The target is a NUDIX hydrolase from Propionibacteriales: MVTWDMFGGGESVGVLALTPERRVVCVRQFRPGPDRVVLNIPGGFVEPGETPEQAGVRELTEETGYVSDDLTHVATAMSASSTSRRHVVIARDAQPLGSQRLDEYEDCEPVVLDVAEVRAELRAGRMTGNELVYLALDHAHLL

The starting nanobody, numbered sequentially along its chain, is: EVQLVESGGGLVQAGGSLRLSCVASGITLGGRVRAWYRQPPGNERDWVATIVFGPTFYADSVKGRFTVSRDNAKNTLYLQMNSLEPEDTATYYCWDFREQIWGQGTLVTVSS

The two are predicted to dock like this:
């Protein structure tokens, strides 16, 4: 069986970004097939020379236009079938820059959800990256 | 007691360059999110550039021409502006994420 681990042998990051109101900054992404929009947390590859926190805030800002200066690397998940490392970062007091136009030109758009909504999406299987999201929520004491 | 003070604005010919400075007092700039905004005459304040720890981000209208940087030893944020166009005419403001404060602004006028 072939895994679709796009990060084989590398490092990636997922960011649980919390607003001052304790809401979660998520990304909706278009998936091929039945035209399903899939929910995820911001994330991507860790670039050479970046810490997980630096990669996390970069990906958060690139994908959503939100910034934070309070980021903590709380966990790293590894796969038994891959050497890839998937870092989990919590970003607190996340706020928008105001003029980012990411959603007009890409298959993703930012959306801000209550923690209860995120937990409901996780339970329903409509959110990808669920292992990282659960780890982040546990570390933030939001479970 | 926390202040941001911009400087370096002035009159410049199209195609020219200027470097703006934003000196902070009462806080340390290191490790903090900072941004430049601008307000053209008679218009709303627009985002220009942001530095986030290390990564930098730019509005499409200034990509490739403007560079944001910081010098933690001088507690100063910079905006290097090259290949200036008349449309860059504005009052430029420094903004601090943590304190949610603005500087007083520095006027840049680009003549044709």
């Amino acid at each position: 069986m072939v895994t679709w681990d796009m990060f084989g042998g590398g490092e990636s990051v997922g960011v649980l970004a919390l607003t001052p109101e304790r809401r979660v900054v998520c990304v909706r992404q278009f998936r091929p097939g039945p035209d399903r929009v899939v929910l995820n947390i911001p994330g991507g590859f860790v670039e050479p020379g970046e810490t997980p926190e630096q990669a996390g805030v970069r990906e958060l800002t690139e994908e959503t236009g939100y910034v934070s200066d309070d980021l903590t690397h709380v966990a790293t998940a590894m796969s038994a079938s891959s050497t890839s490392r998937r870092h989990v970062v919590i970003a607190r007091d996340a706020q928008p820059l105001g003029s980012q136009r990411l959603d007009e030109y890409e298959d993703c758009e930012p959306v801000v959800l209550d923690v209860a909504e995120v937990r409901a999406e996780l339970r329903a299987g409509r959110m990808t990256g669920n292992e990282l999201v659960y780890l982040a929520l546990d570390h933030a004491h939001l479970l | 007691e926390v202040q941001l003070v911009e400087s370096g604005g002035g009159l410049v010919q199209a195609g020219g360059s200027l470097r703006l400075s934003c000196v902070a007092s009462g806080i340390t700039l290191g490790g903090r999110v900072r941004a430049w905004y601008r307000q053209p005459p008679g218009n709303e304040r627009d985002w220009v550039a942001t530095i986030v720890f290390g990564p930098t981000f730019y509005a499409d209208s200034v990509k490739g021409r403007f560079t944001v940087s910081r010098d933690n030893a001088k507690n100063t944020l910079y905006l290097q502006m090259n290949s200036l166009e008349p449309e860059d005419t504005a009052t430029y403001y420094c903004w601090d994420f943590r304190e949610q404060i603005w500087g007083q602004g520095t006027l840049v006028t680009v003549s044709s």

All structures and binding outcomes here are computed predictions, with no affinity measurements behind them.

Val33 in the binder's CDR1 rests against target Val67 and Asp69. What does V33A do?

Result: The variant is predicted to bind better and becomes the reference, the design on which further mutations are made. Ala33 leaves Val67 but keeps Asp69, adding a backbone hydrogen bond to it. Binder Val52 now reaches both residues, so the smaller side chain probably allows a closer approach.

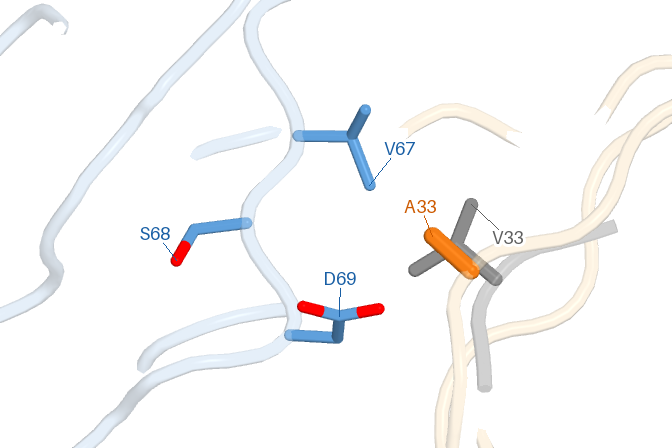
V33A beside target Val67 and Asp69, with the old side chain gray, the new one orange and target residues blue. Only one of the repeated predictions is pictured each time, with dashes for its possible hydrogen bonds; a bond that most other predictions lack is treated as absent in the text.

Pro55 in CDR2 now lies against target Gln54. How does P55S fare?

Result: The modelled interaction gets stronger, and the mutation is kept. Ser55 only grazes target Arg58, so contacts do not explain the gain.

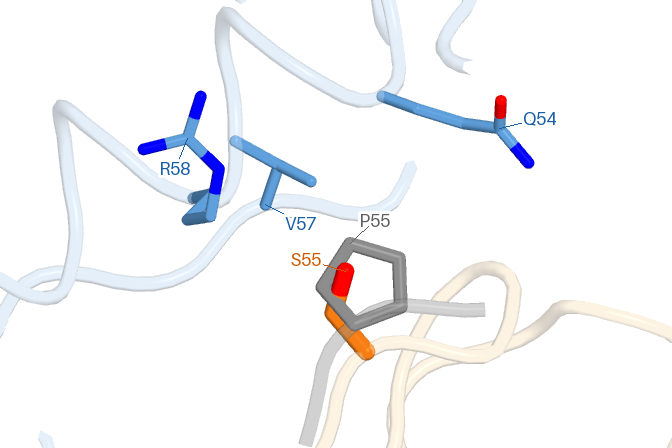
P55S near target Gln54, Val57 and Arg58.

Binder Phe53 touches target Gln54, Val57, Asp69 and Leu71; binder Phe57 meets target Thr61; and CDR3's Phe97 meets target Val67, Gln95 and Leu97. What follows from F53I/F57S/F97Y?

Result: The predicted effect is strongly negative, and the reference stands. The pose shifts, with Ile53 gaining target Glu53 but losing Asp69 and Leu71. Ser57 keeps Thr61, while Tyr97 leaves Leu97 and hydrogen-bonds to the target's Asp93 backbone. Losing CDR2's aromatic rings may unseat the binder, but no mutation is isolated.

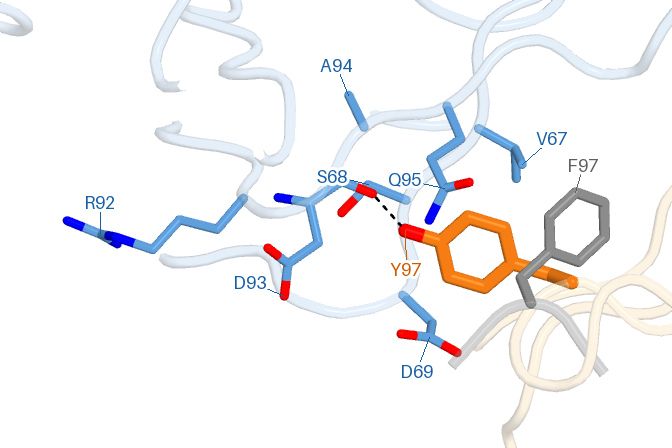
F97Y near target Val67, Asp69, Asp93 and Gln95.

Binder Phe53 and Phe97 retain those reference contacts, while Gly54 has no stable partner. What about F53Y/G54T/F97Y?

Result: This variant is predicted to bind better and becomes the reference. Tyr53 keeps phenylalanine's partners, adds target Glu53 and hydrogen-bonds to the backbone of target Asp69 and Leu71. Tyr97 bonds to the target's Leu97 backbone, while Thr54 merely brushes target Gln54. The tyrosine hydroxyls plausibly anchor rings that already fit, though the credit cannot be divided.

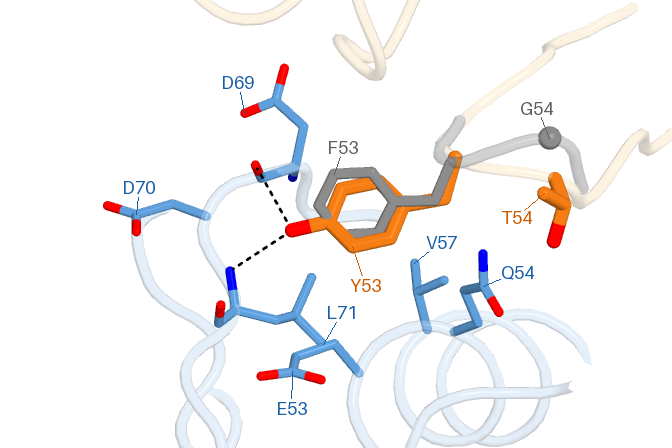
F53Y/G54T with target Glu53, Gln54, Val57, Asp69 and Leu71.

Binder Tyr97 sits against target Val67, Gln95 and Leu97, hydrogen-bonding to Gln95 and Leu97. What does Y97T change?

Result: The modelled interaction gets much weaker. Thr97 makes no lasting contact and is probably too short to reach this surface.

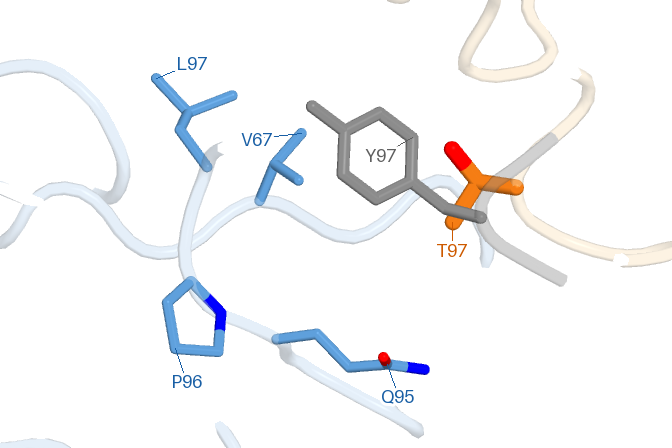
Y97T opposite target Val67, Gln95 and Leu97.

Binder Tyr53 spans the target from helical Glu53, Gln54 and Val57 to Asp69 and Leu71. How does Y53R compare?

Result: It is predicted to bind worse. Arg53 forms a salt bridge with target Glu53, which apparently cannot repay the lost ring packing and hydrogen bonds.

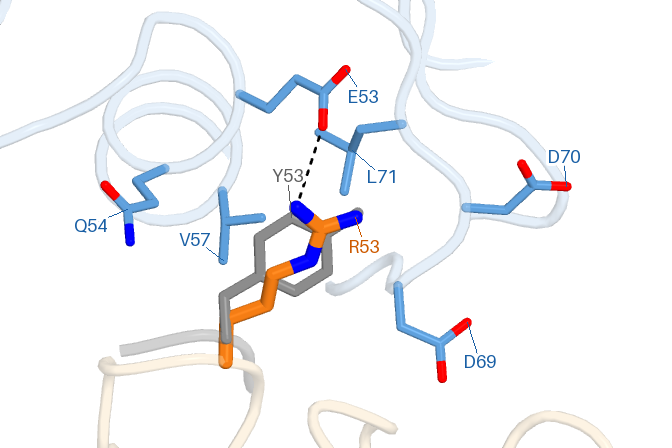
Y53R among target Glu53, Val57, Asp69 and Leu71.

Val52 in CDR2 nestles against target Val57, Val67 and Asp69. What is the effect of V52L?

Result: The predicted effect is strongly negative. Leu52 retains only Val57, and neighbouring binder Tyr53 loses its packing against target Glu53 and Asp69. The longer side chain may crowd a tight site.

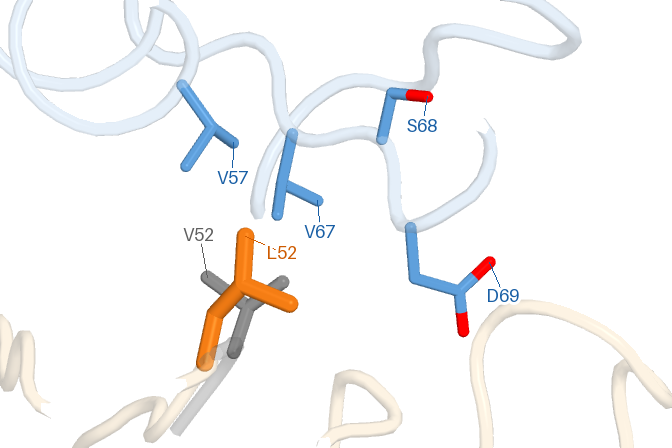
V52L facing target Val57, Val67 and Asp69.

Arg98 in CDR3 forms a salt bridge with target Asp69 and hydrogen-bonds to its backbone. What happens with R98Y?

Result: The variant is predicted to bind far worse. Tyr98 hardly reaches Asp69, and binder Tyr53 stops packing there too. A neutral ring probably cannot replace arginine's pairing with the carboxylate.

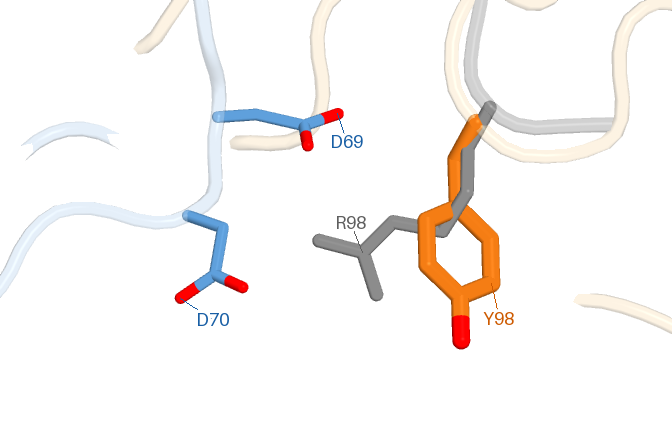
R98Y beside target Asp69 and Asp70.

The reference still has Val52 against target Val57, Val67 and Asp69. How does V52I fare?

Result: The modelled interaction gets weaker. Ile52 keeps both valines but loses Asp69, and binder Tyr53 loses packing against target Glu53, Asp69 and Leu71. Even one added carbon seems to disturb the loop, despite a new salt bridge from binder Arg32 to Asp69.

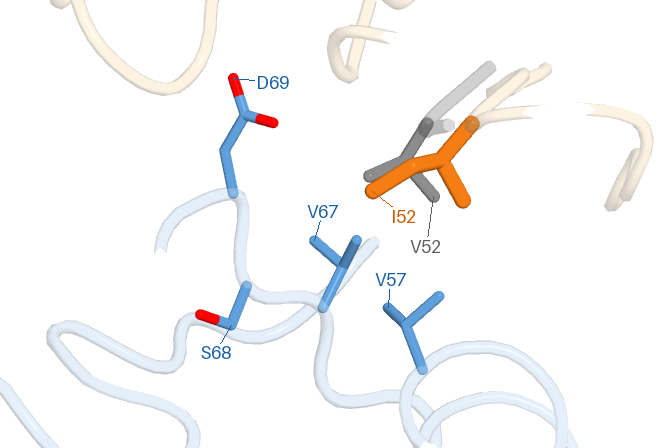
V52I facing target Val57, Val67 and Asp69.

Binder Tyr97 lays its ring across target Val67, Gln95 and Leu97. What does Y97W do?

Result: The predicted effect is large and negative. Trp97 keeps that packing and adds target Pro96, but the hydrogen bonds to Gln95 and Leu97 disappear. Polar fit appears to matter more than extra surface.

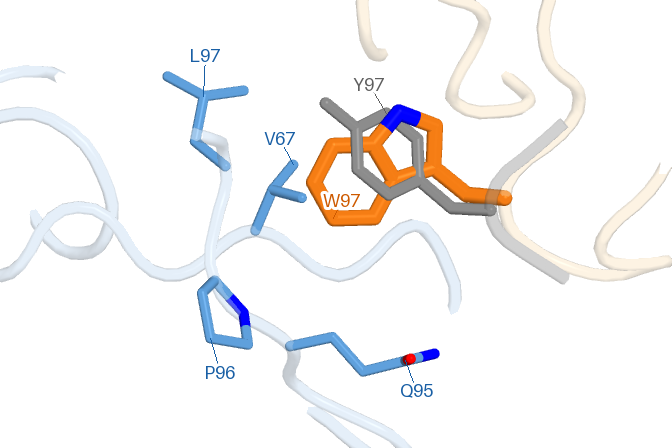
Y97W with target Val67, Gln95, Pro96 and Leu97.

In CDR2, Tyr53 links the target's helix to Asp69 and Leu71, Ser55 skims that helix, and Phe57 touches target Thr61 and Leu97. What comes of Y53R/S55I/F57T?

Result: It is predicted to bind far worse, with no reliable placement from which to read contacts. Y53R was unfavorable alone and probably contributes.

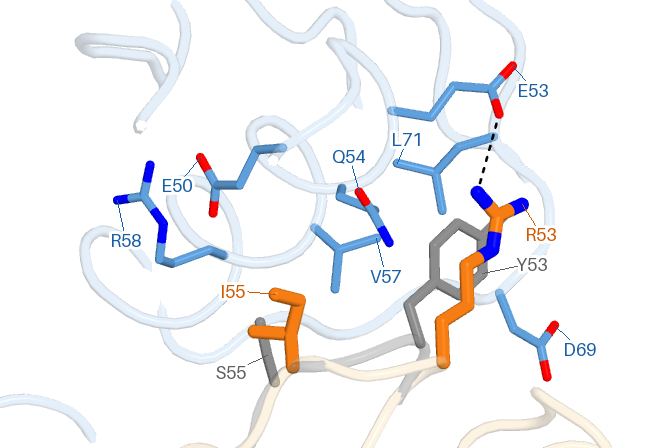
Y53R/S55I near target Glu53, Gln54, Val57 and Arg58.

Binder Tyr97 combines packing and hydrogen bonding at target Gln95 and Leu97. How does Y97N compare?

Result: The modelled interaction becomes much weaker. Asn97 only brushes target Val67, Asp93 and Gln95. Its amide can form hydrogen bonds but probably lacks the ring's reach and packing surface.

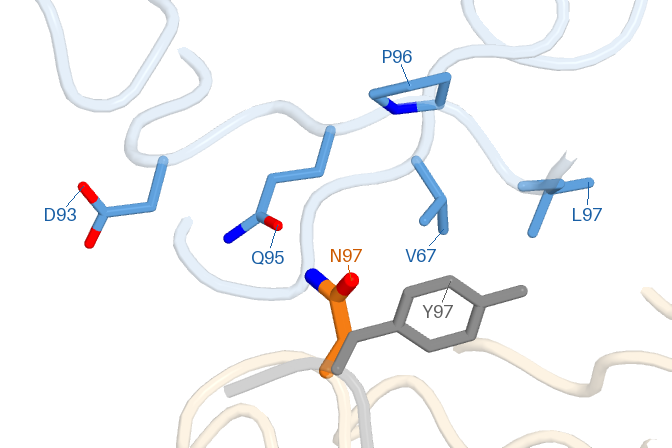
Y97N near target Val67, Asp93 and Gln95.

Binder Arg32 grazes target Asp69, binder Phe57 meets target Thr61 and Leu97, and binder Gln100 hydrogen-bonds to target Gln95. What about R32Y/F57S/Q100L?

Result: The predicted effect is strongly negative, and the binder's position becomes uncertain. Removing the ring at 57 or the amide at 100 could matter, but the three mutations cannot be separated.

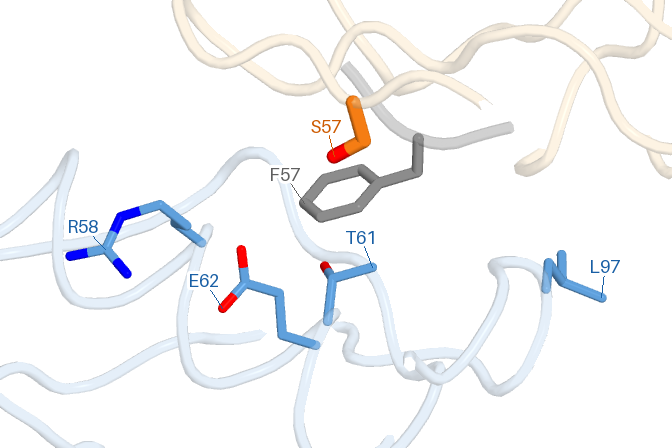
F57S near target Thr61, Glu62 and Leu97.

Binder Ala33 touches target Asp69 and bonds to it through the backbone. What does A33K bring?

Result: The variant is predicted to bind much worse. Lys33 gains salt bridges with target Asp69 and Asp93 and a hydrogen bond to Gln95, yet binder Tyr53 loses packing against target Glu53, Gln54 and Leu71. Accommodating lysine seemingly costs more at CDR2 than it gains locally.

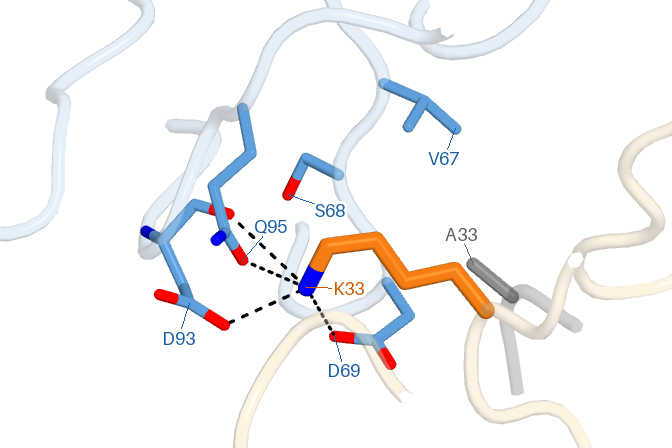
A33K among target Asp69, Asp93 and Gln95.

Binder Tyr53 lies against the target's helix, Ser55 skims it, and Tyr97 covers target Val67, Gln95 and Leu97. How does Y53G/S55H/Y97K fare?

Result: It is predicted to bind far worse, and no dependable pose emerges. Losing both tyrosines is a likely cause, given the single mutations at those positions; the role of His55 is unknown.

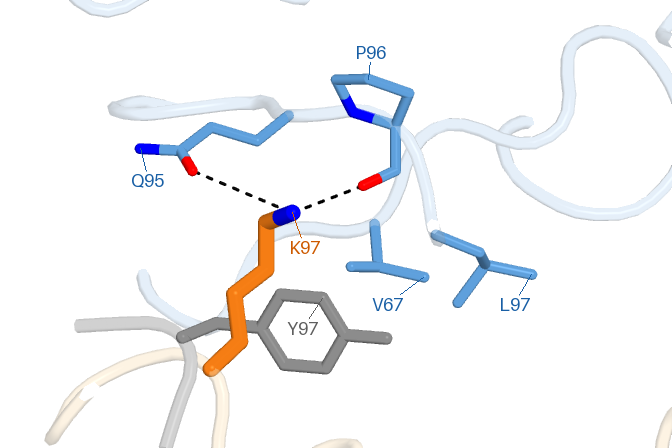
Y97K near target Val67, Gln95 and Leu97.

Binder Thr54 brushes target Gln54, Tyr97 bonds to the target's Leu97 backbone, and Arg98 pairs with target Asp69. What follows from T54I/Y97F/R98T?

Result: The modelled interaction gets far weaker. Ile54 settles against Gln54, but Phe97 lacks the bond to Leu97, and Thr98 offers Asp69 a hydrogen bond without a salt bridge. Either polar loss, or both, may be responsible.

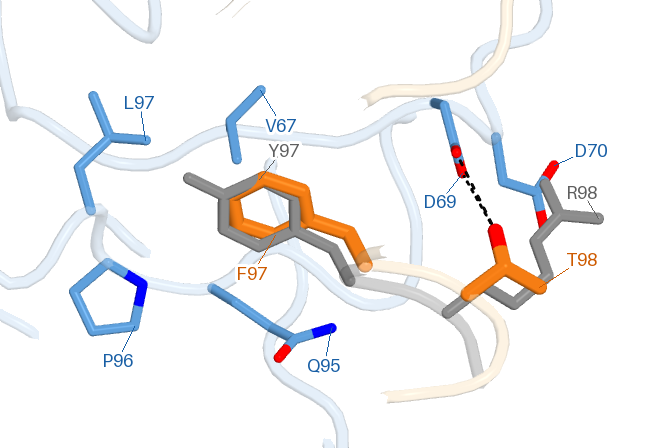
Y97F/R98T with target Asp69, Gln95 and Leu97.

Binder Ala33, Tyr53 and Arg98 all hydrogen-bond to target Asp69. What is the effect of A33I/Y53V/R98K?

Result: The predicted effect is strongly negative. Ile33 and Lys98 touch Asp69 without those bonds, and Val53 reaches only target Gln54. Binder Arg32 gains a salt bridge to Asp69, but this apparently cannot replace the network the mutations jointly remove.

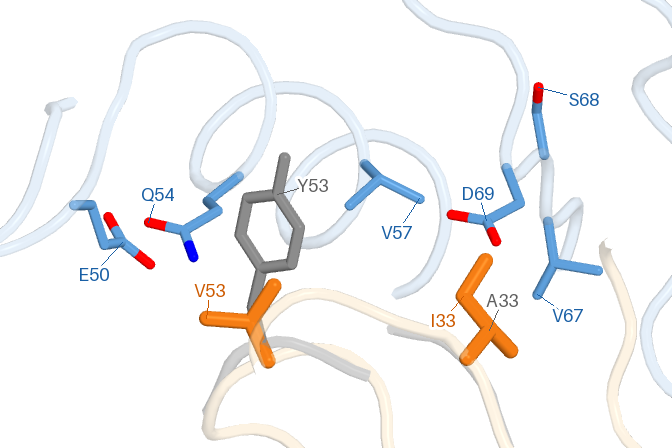
A33I/Y53V near target Gln54, Val67 and Asp69, with the old binder superimposed on the new pose.

Binder Val52 contacts target Val57, Val67 and Asp69. What happens with V52M?

Result: The modelled interaction is much weaker. Met52 trades Asp69 for target Thr61, and binder Tyr53 loses packing against target Glu53, Asp69 and Leu71. As with leucine and isoleucine, extra bulk probably displaces the neighbouring tyrosine.

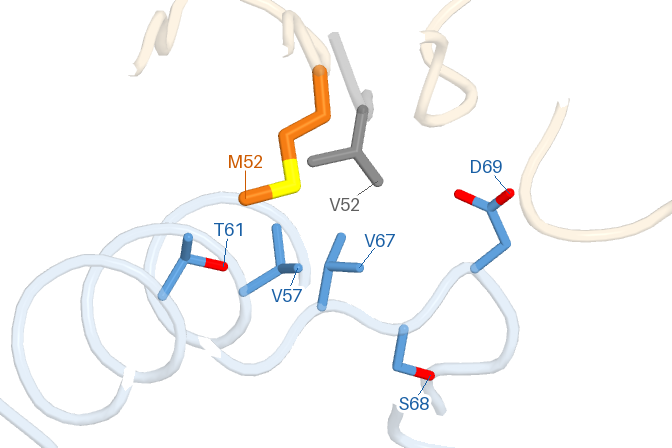
V52M facing target Val57, Thr61, Val67 and Asp69.

The best design overall carries V33A/F53Y/G54T/P55S/F97Y and is predicted to bind far better than the start, with a confidently modelled interface: EVQLVESGGGLVQAGGSLRLSCVASGITLGGRARAWYRQPPGNERDWVATIVYTSTFYADSVKGRFTVSRDNAKNTLYLQMNSLEPEDTATYYCWDYREQIWGQGTLVTVSS

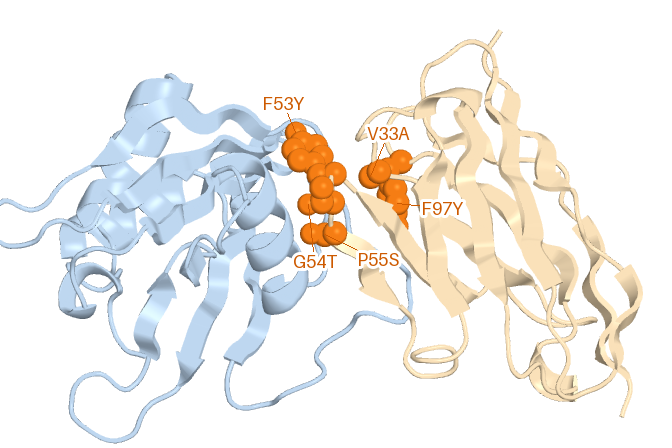
The final complex, with the target pale blue, the binder pale orange and the changed side chains as orange spheres.

The predictions favor a binder with tyrosines at 53 and 97, each combining ring packing with hydrogen bonding to the target's backbone. Tyr53 joins the target's helix to Asp69 and Leu71, while Tyr97 covers the target's loop residues Val67, Gln95 and Leu97. Around target Asp69, they favor arginine at binder position 98 for charge pairing, with a small alanine at 33 and a compact valine at 52.

Binder Tyr37, Trp47, Thr50 and Phe57 gather around target Leu97, and binder Gln100 bonds to target Gln95, although none is varied alone. Serine is preferred to proline at binder position 55, for reasons the contacts leave open.

The changes to avoid are added bulk at 33 or 52, replacement of Tyr53 or Tyr97, and loss of Arg98. A new salt bridge or extra packing brings no predicted benefit here when it disrupts the fit of those tyrosines.